Biochemist: The target is a bacterial protein containing a YgjP-like metallopeptidase domain, and the binder is a nanobody.

Target sequence: MTTALRAKPVPTPLFKRRVDRWATKIGVQPKRVYVQAMRNKWASCSTAGRVYFSADLLSEPASFQDRVIAHELLHLLIPNHGALFKSFMNAYLPQGRAQRRDLACSRPGK

Starting nanobody: EVQLQASGGGLVQPGGSLRLSCAASGITVSSYFMSWYRQAPGKQREVVATIDVAGIAAYQDSVEGRFTISRDMAKNTVYLQMNSLKPEDTAVYFCNARRVSGGYTSYWGQGTQVTVSS

Modelled complex:
Amino acid sequence: MTTALRAKPVPTPLFKRRVDRWATKIGVQPKRVYVQAMRNKWASCSTAGRVYFSADLLSEPASFQDRVIAHELLHLLIPNHGALFKSFMNAYLPQGRAQRRDLACSRPGK
Amino acid sequence: EVQLQASGGGLVQPGGSLRLSCAASGITVSSYFMSWYRQAPGKQREVVATIDVAGIAAYQDSVEGRFTISRDMAKNTVYLQMNSLKPEDTAVYFCNARRVSGGYTSYWGQGTQVTVSS
Repeated sequence: MTTALRAKPVPTPLFKRRVDRWATKIGVQPKRVYVQAMRNKWASCSTAGRVYFSADLLSEPASFQDRVIAHELLHLLIPNHGALFKSFMNAYLPQGRAQRRDLACSRPGK
Repeated sequence: EVQLQASGGGLVQPGGSLRLSCAASGITVSSYFMSWYRQAPGKQREVVATIDVAGIAAYQDSVEGRFTISRDMAKNTVYLQMNSLKPEDTAVYFCNARRVSGGYTSYWGQGTQVTVSS
């Protein structure tokens, strides 16, 4: 059995529904959610409430998708990666396991 | 018109307790991230505690275990219970409501002074 291929990408509409569910849980309503090619980032957001996700994210495990989504949506409310941000991430995703919180999820203005 | 009215500050000895109240009108507290901030003389305003729309609370490291943020939905009020107060907790405390719904919205209340001194 081949294991050469990574997981088949989640269809974009299904991924956007996952983003919507997270947005509801966190209590934010982004102006718009985009899925597009992004080179050195998994996600970014603007001060105008637009949120961008790398198309490559859709091929990652669901647990990593959730972490990137929650991380980026929370940045709409809490711009810095201080103790408050980390505490909420842990509460929303209580895995407890250390995960690279790739700064590539965040963009200018943080 | 949105109003956030913070109250409950005062003078207290080290080790004492105070409860701050933030009565909200014009918004429903459960629809916003509700936070307490504080600003000591000569310092930048800093977040102390936040409660999200689902009621999950998060705290600054220096107050965790001593402070508790909570809300009363019937009174549309957010509280900060402050126990084991220390001189470094002396500051003006502010209530804040923020939300993202298409755009970023933030409202601030007037501050209430907390002074911890022997």

Where is the site?

Structural biologist: Mostly on helices, where the target presents I26, L74, L76, L77, L84, F88, A91 and Y92, beside a loop carrying G27, V28 and Q29. The nanobody's CDR1 and CDR2 meet the helical surface, helped by framework V47, while CDR3 runs along the loop. Numbering is sequential along each chain. All structures and binding effects here come from computation rather than measurement.

Biochemist: Is the nanobody's G102S variant predicted to bind less well than the starting design?

Structural biologist: Yes, weaker binding is predicted. G102, in CDR3, makes a backbone-to-backbone hydrogen bond with target Q29, and the serine design has no reliable pose. Glycine may allow a backbone shape or close approach that a side chain hinders.

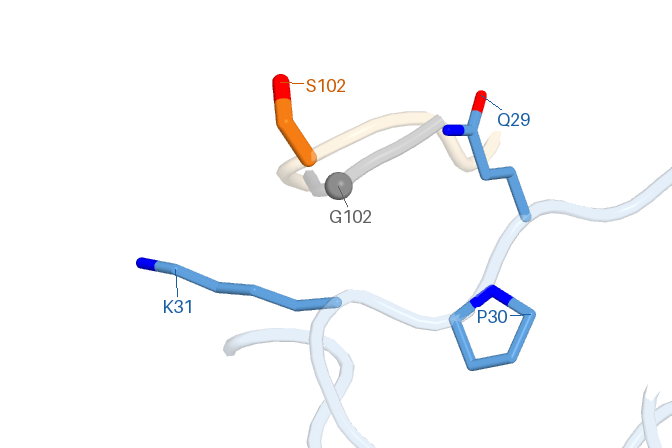
G102S near target Q29, P30 and K31, with the old side chain gray, the new one orange and target residues blue. The close-ups each come from a single predicted structure, whose polar contacts are dashed; the text counts only contacts that most of the models share.

Biochemist: Should I expect D52T to leave binding intact, or change it?

Structural biologist: Change it for the worse, by prediction. D52, in CDR2, lies against target F88 and Y92 and hydrogen-bonds to Y92. The threonine design cannot be placed with confidence; its hydroxyl is perhaps a poor substitute for the carboxylate.

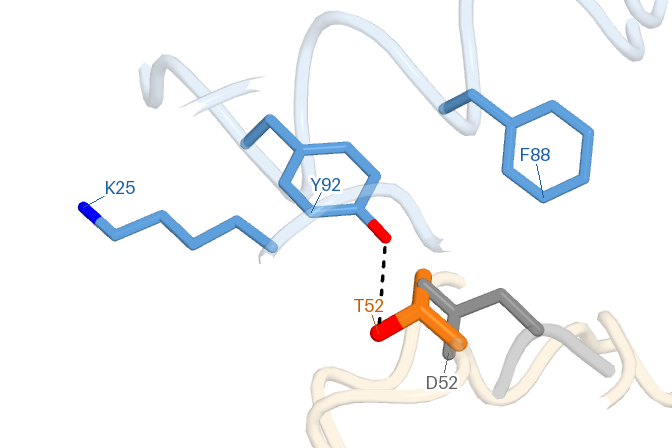
D52T beside target K25, F88 and Y92.

Biochemist: Does D52I favour binding or disfavour it?

Structural biologist: The prediction disfavours it, and the pose is uncertain. Isoleucine might seem suited to aromatic neighbours, but its side chain cannot hydrogen-bond to target Y92.

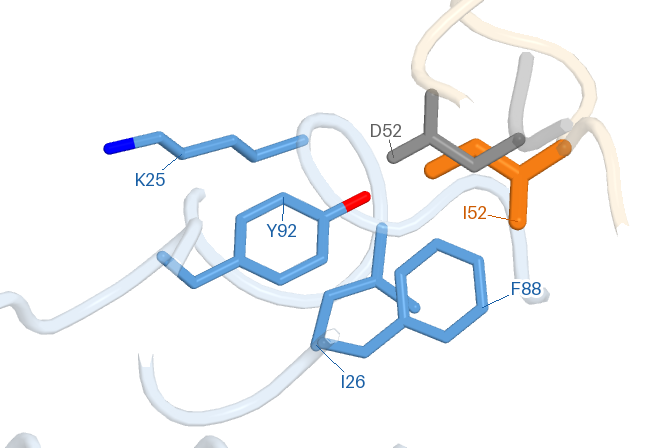
D52I among target K25, I26, F88 and Y92.

Biochemist: Is weaker binding expected from F33L?

Structural biologist: Yes, much weaker binding is expected. F33, in CDR1, rests on target I26, L74 and L77. No dependable pose emerges with leucine, which is still hydrophobic but probably too small to cover that patch.

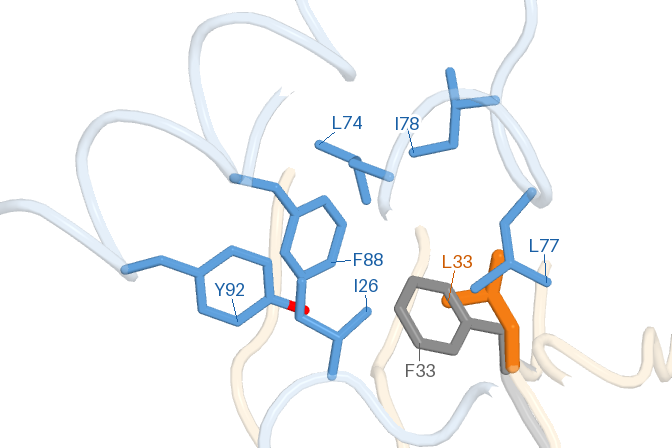
F33L laid onto the earlier design's pose, near target I26, L74, L77 and F88.

Biochemist: Should I expect A58Y to change binding?

Structural biologist: Yes, expect a change for the worse. A58, in CDR2, sits against target L84 and F88. The tyrosine design has no trustworthy pose, possibly because the ring crowds a spot that suits a methyl group.

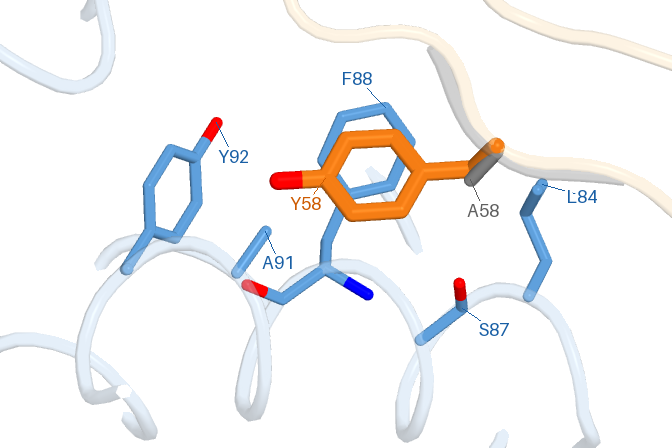
A58Y laid onto the earlier design's pose, near target L84, S87 and F88.

Biochemist: Does R99F favour binding or disfavour it?

Structural biologist: Neither, the prediction suggests. Both arginine and phenylalanine at this CDR3 position only graze target L77, so the ring finds little to bury. Elsewhere, nanobody F33 gains contact with target F88, while nanobody V53 loses target G27. The starting design remains the running best.

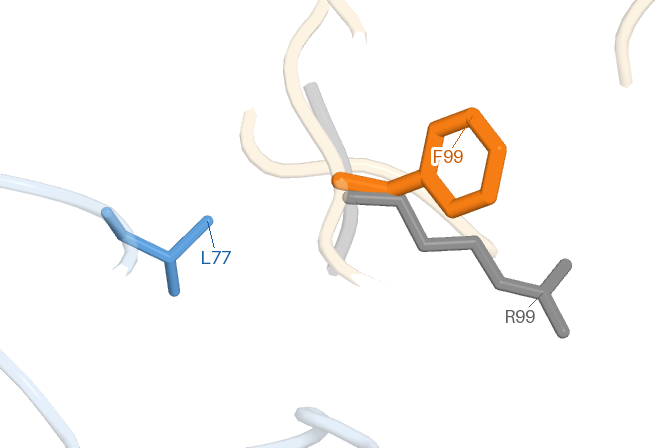
R99F beside target L77.

Biochemist: Would F33M be expected to bind less well than the running best?

Structural biologist: Yes, far weaker binding is predicted, with no convincing pose. Methionine is long and flexible but, like leucine, lacks the flat ring that phenylalanine lays on target I26, L74 and L77. Hydrophobicity alone seems insufficient.

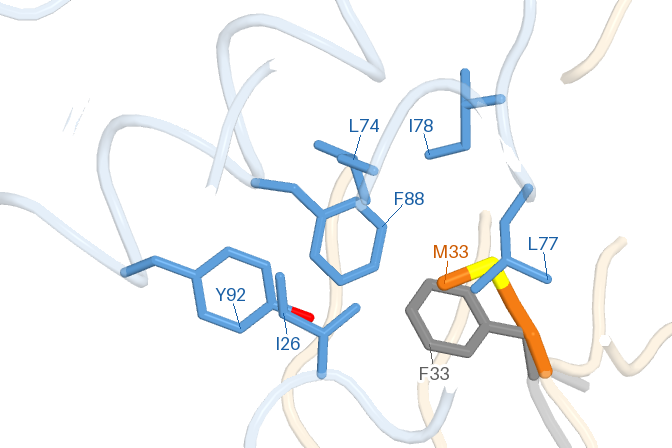
F33M among target I26, L74, L77 and F88.

Biochemist: Should I expect S101R to leave binding intact?

Structural biologist: Yes, predicted binding is about the same. S101, in CDR3, touches target Q29 and hydrogen-bonds to it. Arginine keeps the contact without the bond, which therefore looks dispensable. The swap is not carried forward.

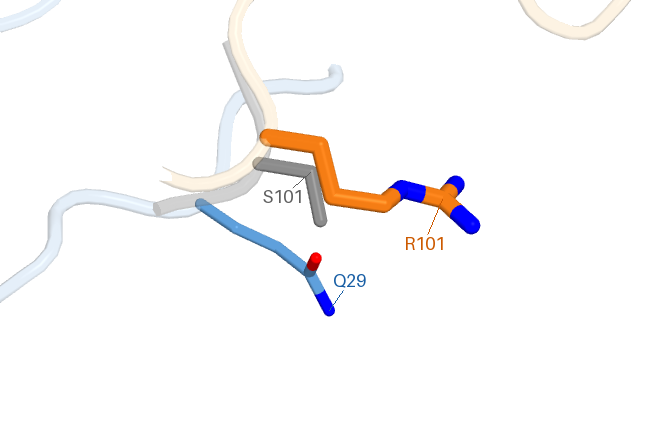
S101R beside target Q29.

Biochemist: Does F33Y favour binding or disfavour it?

Structural biologist: Neither, as modelled. Tyrosine stays on target I26 and L77 and adds hydrogen bonds to the I26 backbone and to Y92. It loses L74, though, and nanobody V53 loses target G27. Keeping a ring seems to preserve the fit, with gains and losses perhaps cancelling. F33 stays.

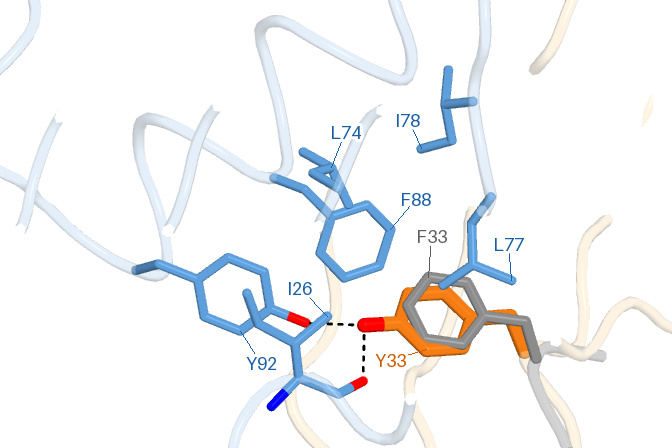
F33Y among target I26, L74, L77 and Y92.

Biochemist: Is T50F predicted to bind less well?

Structural biologist: Yes, a large loss is predicted. T50, in CDR2, already nestles against target L84 and F88. The phenylalanine design cannot be reliably positioned; I suspect there is no room for its ring.

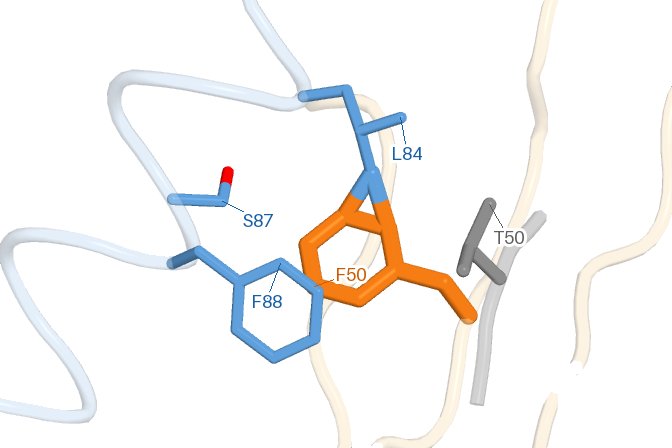
T50F facing target L84, S87 and F88.

Biochemist: Should I expect D52Y to leave binding intact, or change it?

Structural biologist: Expect a change greatly for the worse, with the pose unresolved. Like threonine and isoleucine, tyrosine removes the carboxylate that bonds to target Y92, and its bulk may also crowd F88.

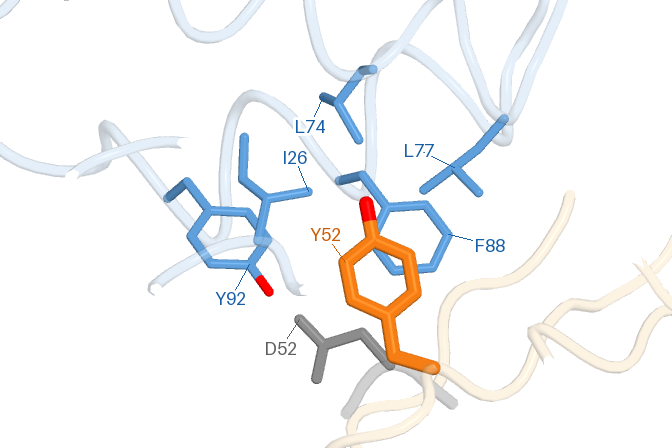
D52Y among target I26, L77, F88 and Y92.

Biochemist: Does R99D favour binding or disfavour it?

Structural biologist: The prediction strongly disfavours it and gives no credible pose. R99's glancing contact with target L77 does not explain that. Since phenylalanine is tolerated, losing the positive charge is unlikely to be the cause; aspartate itself may disturb CDR3's shape or electrostatics.

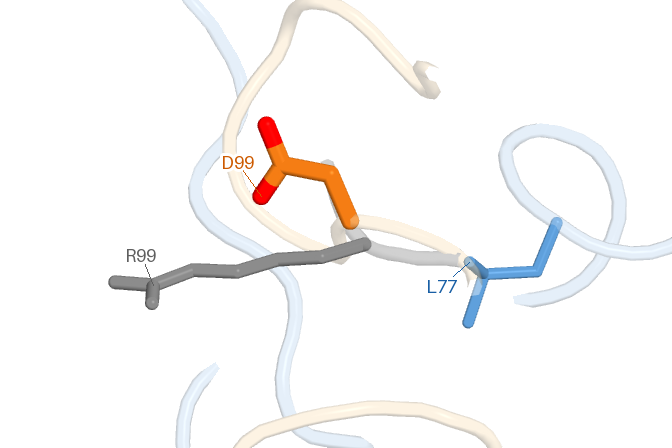
R99D laid onto the earlier design's pose, beside target L77.

Biochemist: Would R98K be expected to bind less well than the running best?

Structural biologist: No; better binding is predicted. R98, in CDR3, leans on target L77, whereas lysine only brushes it. Nanobody F33 also loses target L74, and nanobody V53 loses target G27, so the contacts do not explain the gain. Possibly the slimmer side chain fits more easily while keeping the charge. R98K becomes the running best, and further swaps build on it.

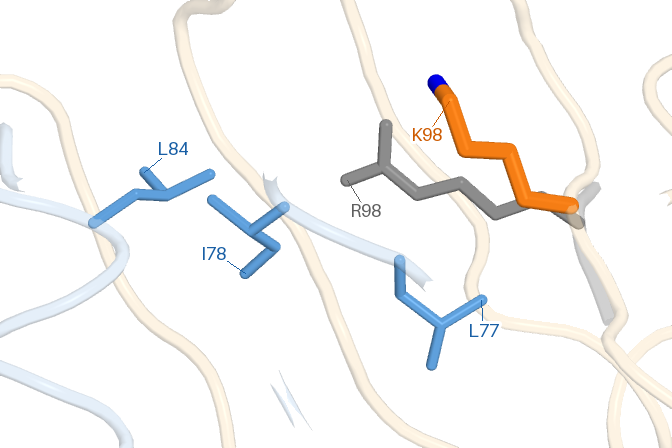
R98K near target L77, I78 and L84.

Biochemist: Should I expect S101Y to change binding?

Structural biologist: No, expect it to stay roughly intact. Tyrosine trades serine's hydrogen bond to target Q29 for packing against that residue. Taken with arginine, this suggests a tolerant position. S101 is retained.

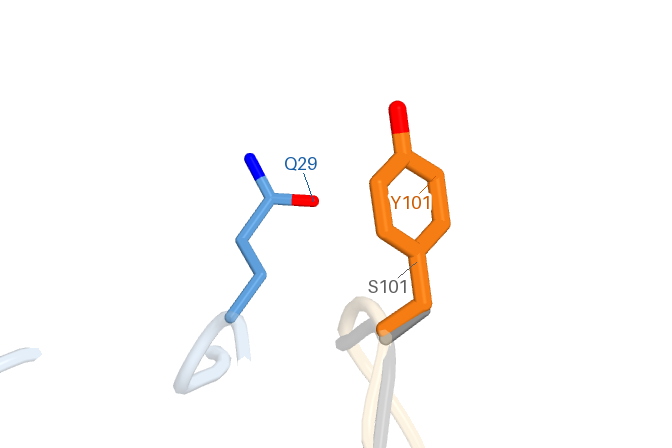
S101Y beside target Q29.

Biochemist: Does A58N favour binding or disfavour it?

Structural biologist: It is heavily disfavoured in the prediction, and its placement is uncertain. Asparagine would put a polar amide where alanine meets target L84 and F88. Since tyrosine also fares poorly, the position seems to need something both small and nonpolar.

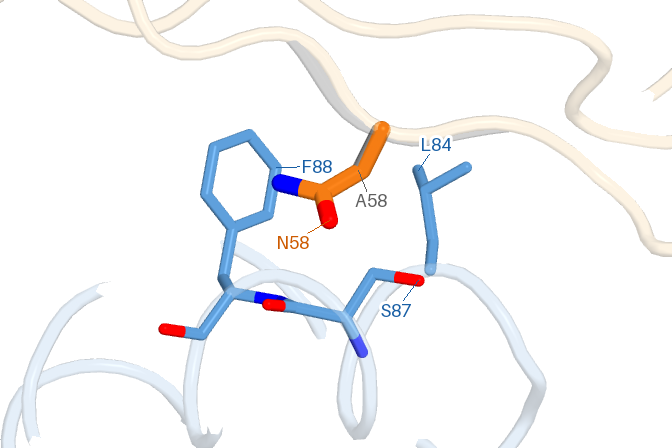
A58N laid onto the earlier design's pose, near target L84, S87 and F88.

Biochemist: Is weaker binding predicted for G102R?

Structural biologist: Yes, much weaker binding is expected, without a dependable pose. As with serine, adding a side chain may upset glycine's backbone pairing with target Q29. Arginine would also bring bulk and positive charge near target K31.

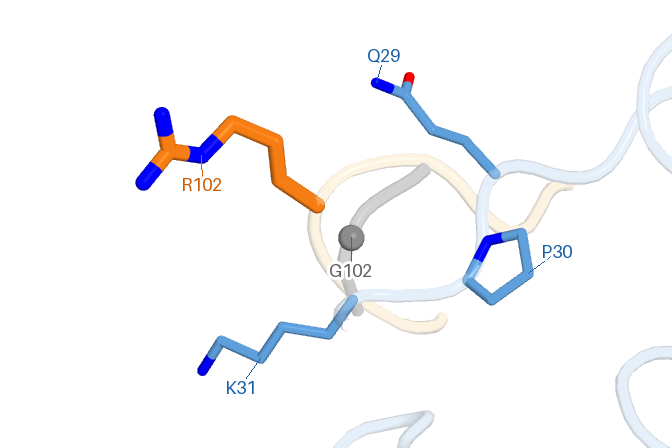
G102R near target Q29, P30 and K31.

Biochemist: Should I expect F33W to leave binding intact, or change it?

Structural biologist: Expect a change for the better. In the running best, F33 contacts target L77 and F88. Tryptophan keeps these, extends to I26, L74 and Y92, and hydrogen-bonds to the I26 backbone. Nanobody V53 also regains target G27. The broad indole seems to span the hydrophobic patch while offering a hydrogen-bond donor at its edge. R98K+F33W becomes the running best.

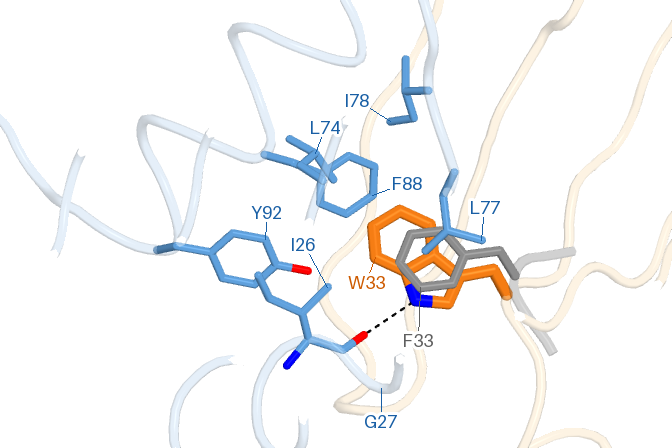
F33W among target I26, L74, L77, F88 and Y92.

Biochemist: Does K98L favour binding or disfavour it?

Structural biologist: It is strongly disfavoured, by prediction. Lysine skims target L77, while leucine meets target Y92 in a different binding pose. Arginine and lysine both support the original arrangement, so a long, positively charged side chain may help maintain it. K98 stays.

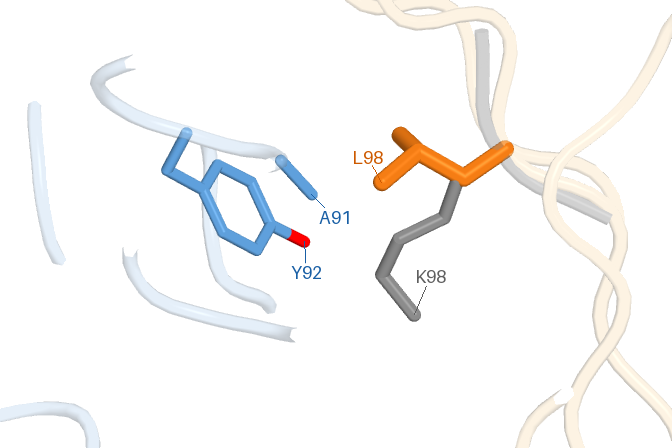
K98L near target A91 and Y92, with the old binder laid onto the new pose.

Biochemist: Which design is best overall?

Structural biologist: F33W+R98K. It is predicted to bind far better than the start, although confidence in its interface is only moderate.

Final nanobody: EVQLQASGGGLVQPGGSLRLSCAASGITVSSYWMSWYRQAPGKQREVVATIDVAGIAAYQDSVEGRFTISRDMAKNTVYLQMNSLKPEDTAVYFCNAKRVSGGYTSYWGQGTQVTVSS

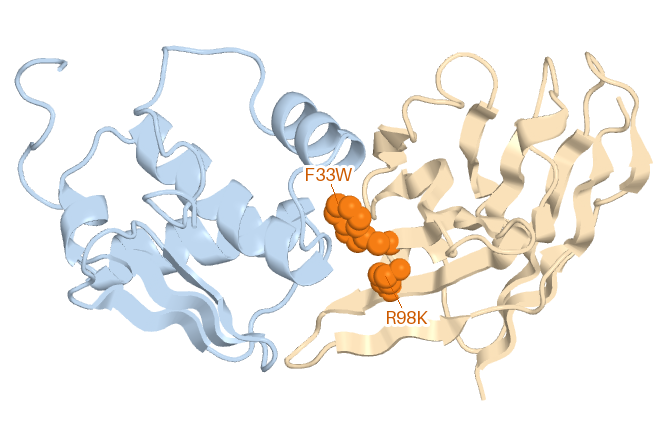
The whole final complex, with the target pale blue, the nanobody pale orange and the side chains at F33W and R98K as orange spheres.

Biochemist: What does this target want from a binder?

Structural biologist: The predictions favour an aromatic ring at nanobody position 33, preferably tryptophan, covering target I26, L74, L77, F88 and Y92 and bonding to the I26 backbone. In CDR2 they favour compact T50 and A58 against the target's F88 helix, and D52 hydrogen-bonded to target Y92. In CDR3 they favour lysine at 98 and glycine at 102, the latter paired with the target's Q29 backbone. Nanobody V47, V53, I56 and V100 add nonpolar contacts, with V100 also bonding to that backbone, but their preferences are untested.

Position 101 tolerates arginine or tyrosine, and 99 tolerates phenylalanine, without predicted gain. The predictions argue against nonaromatic side chains at 33, bulk at 50, bulk or polarity at 58, replacing D52 or G102, leucine at 98 and aspartate at 99.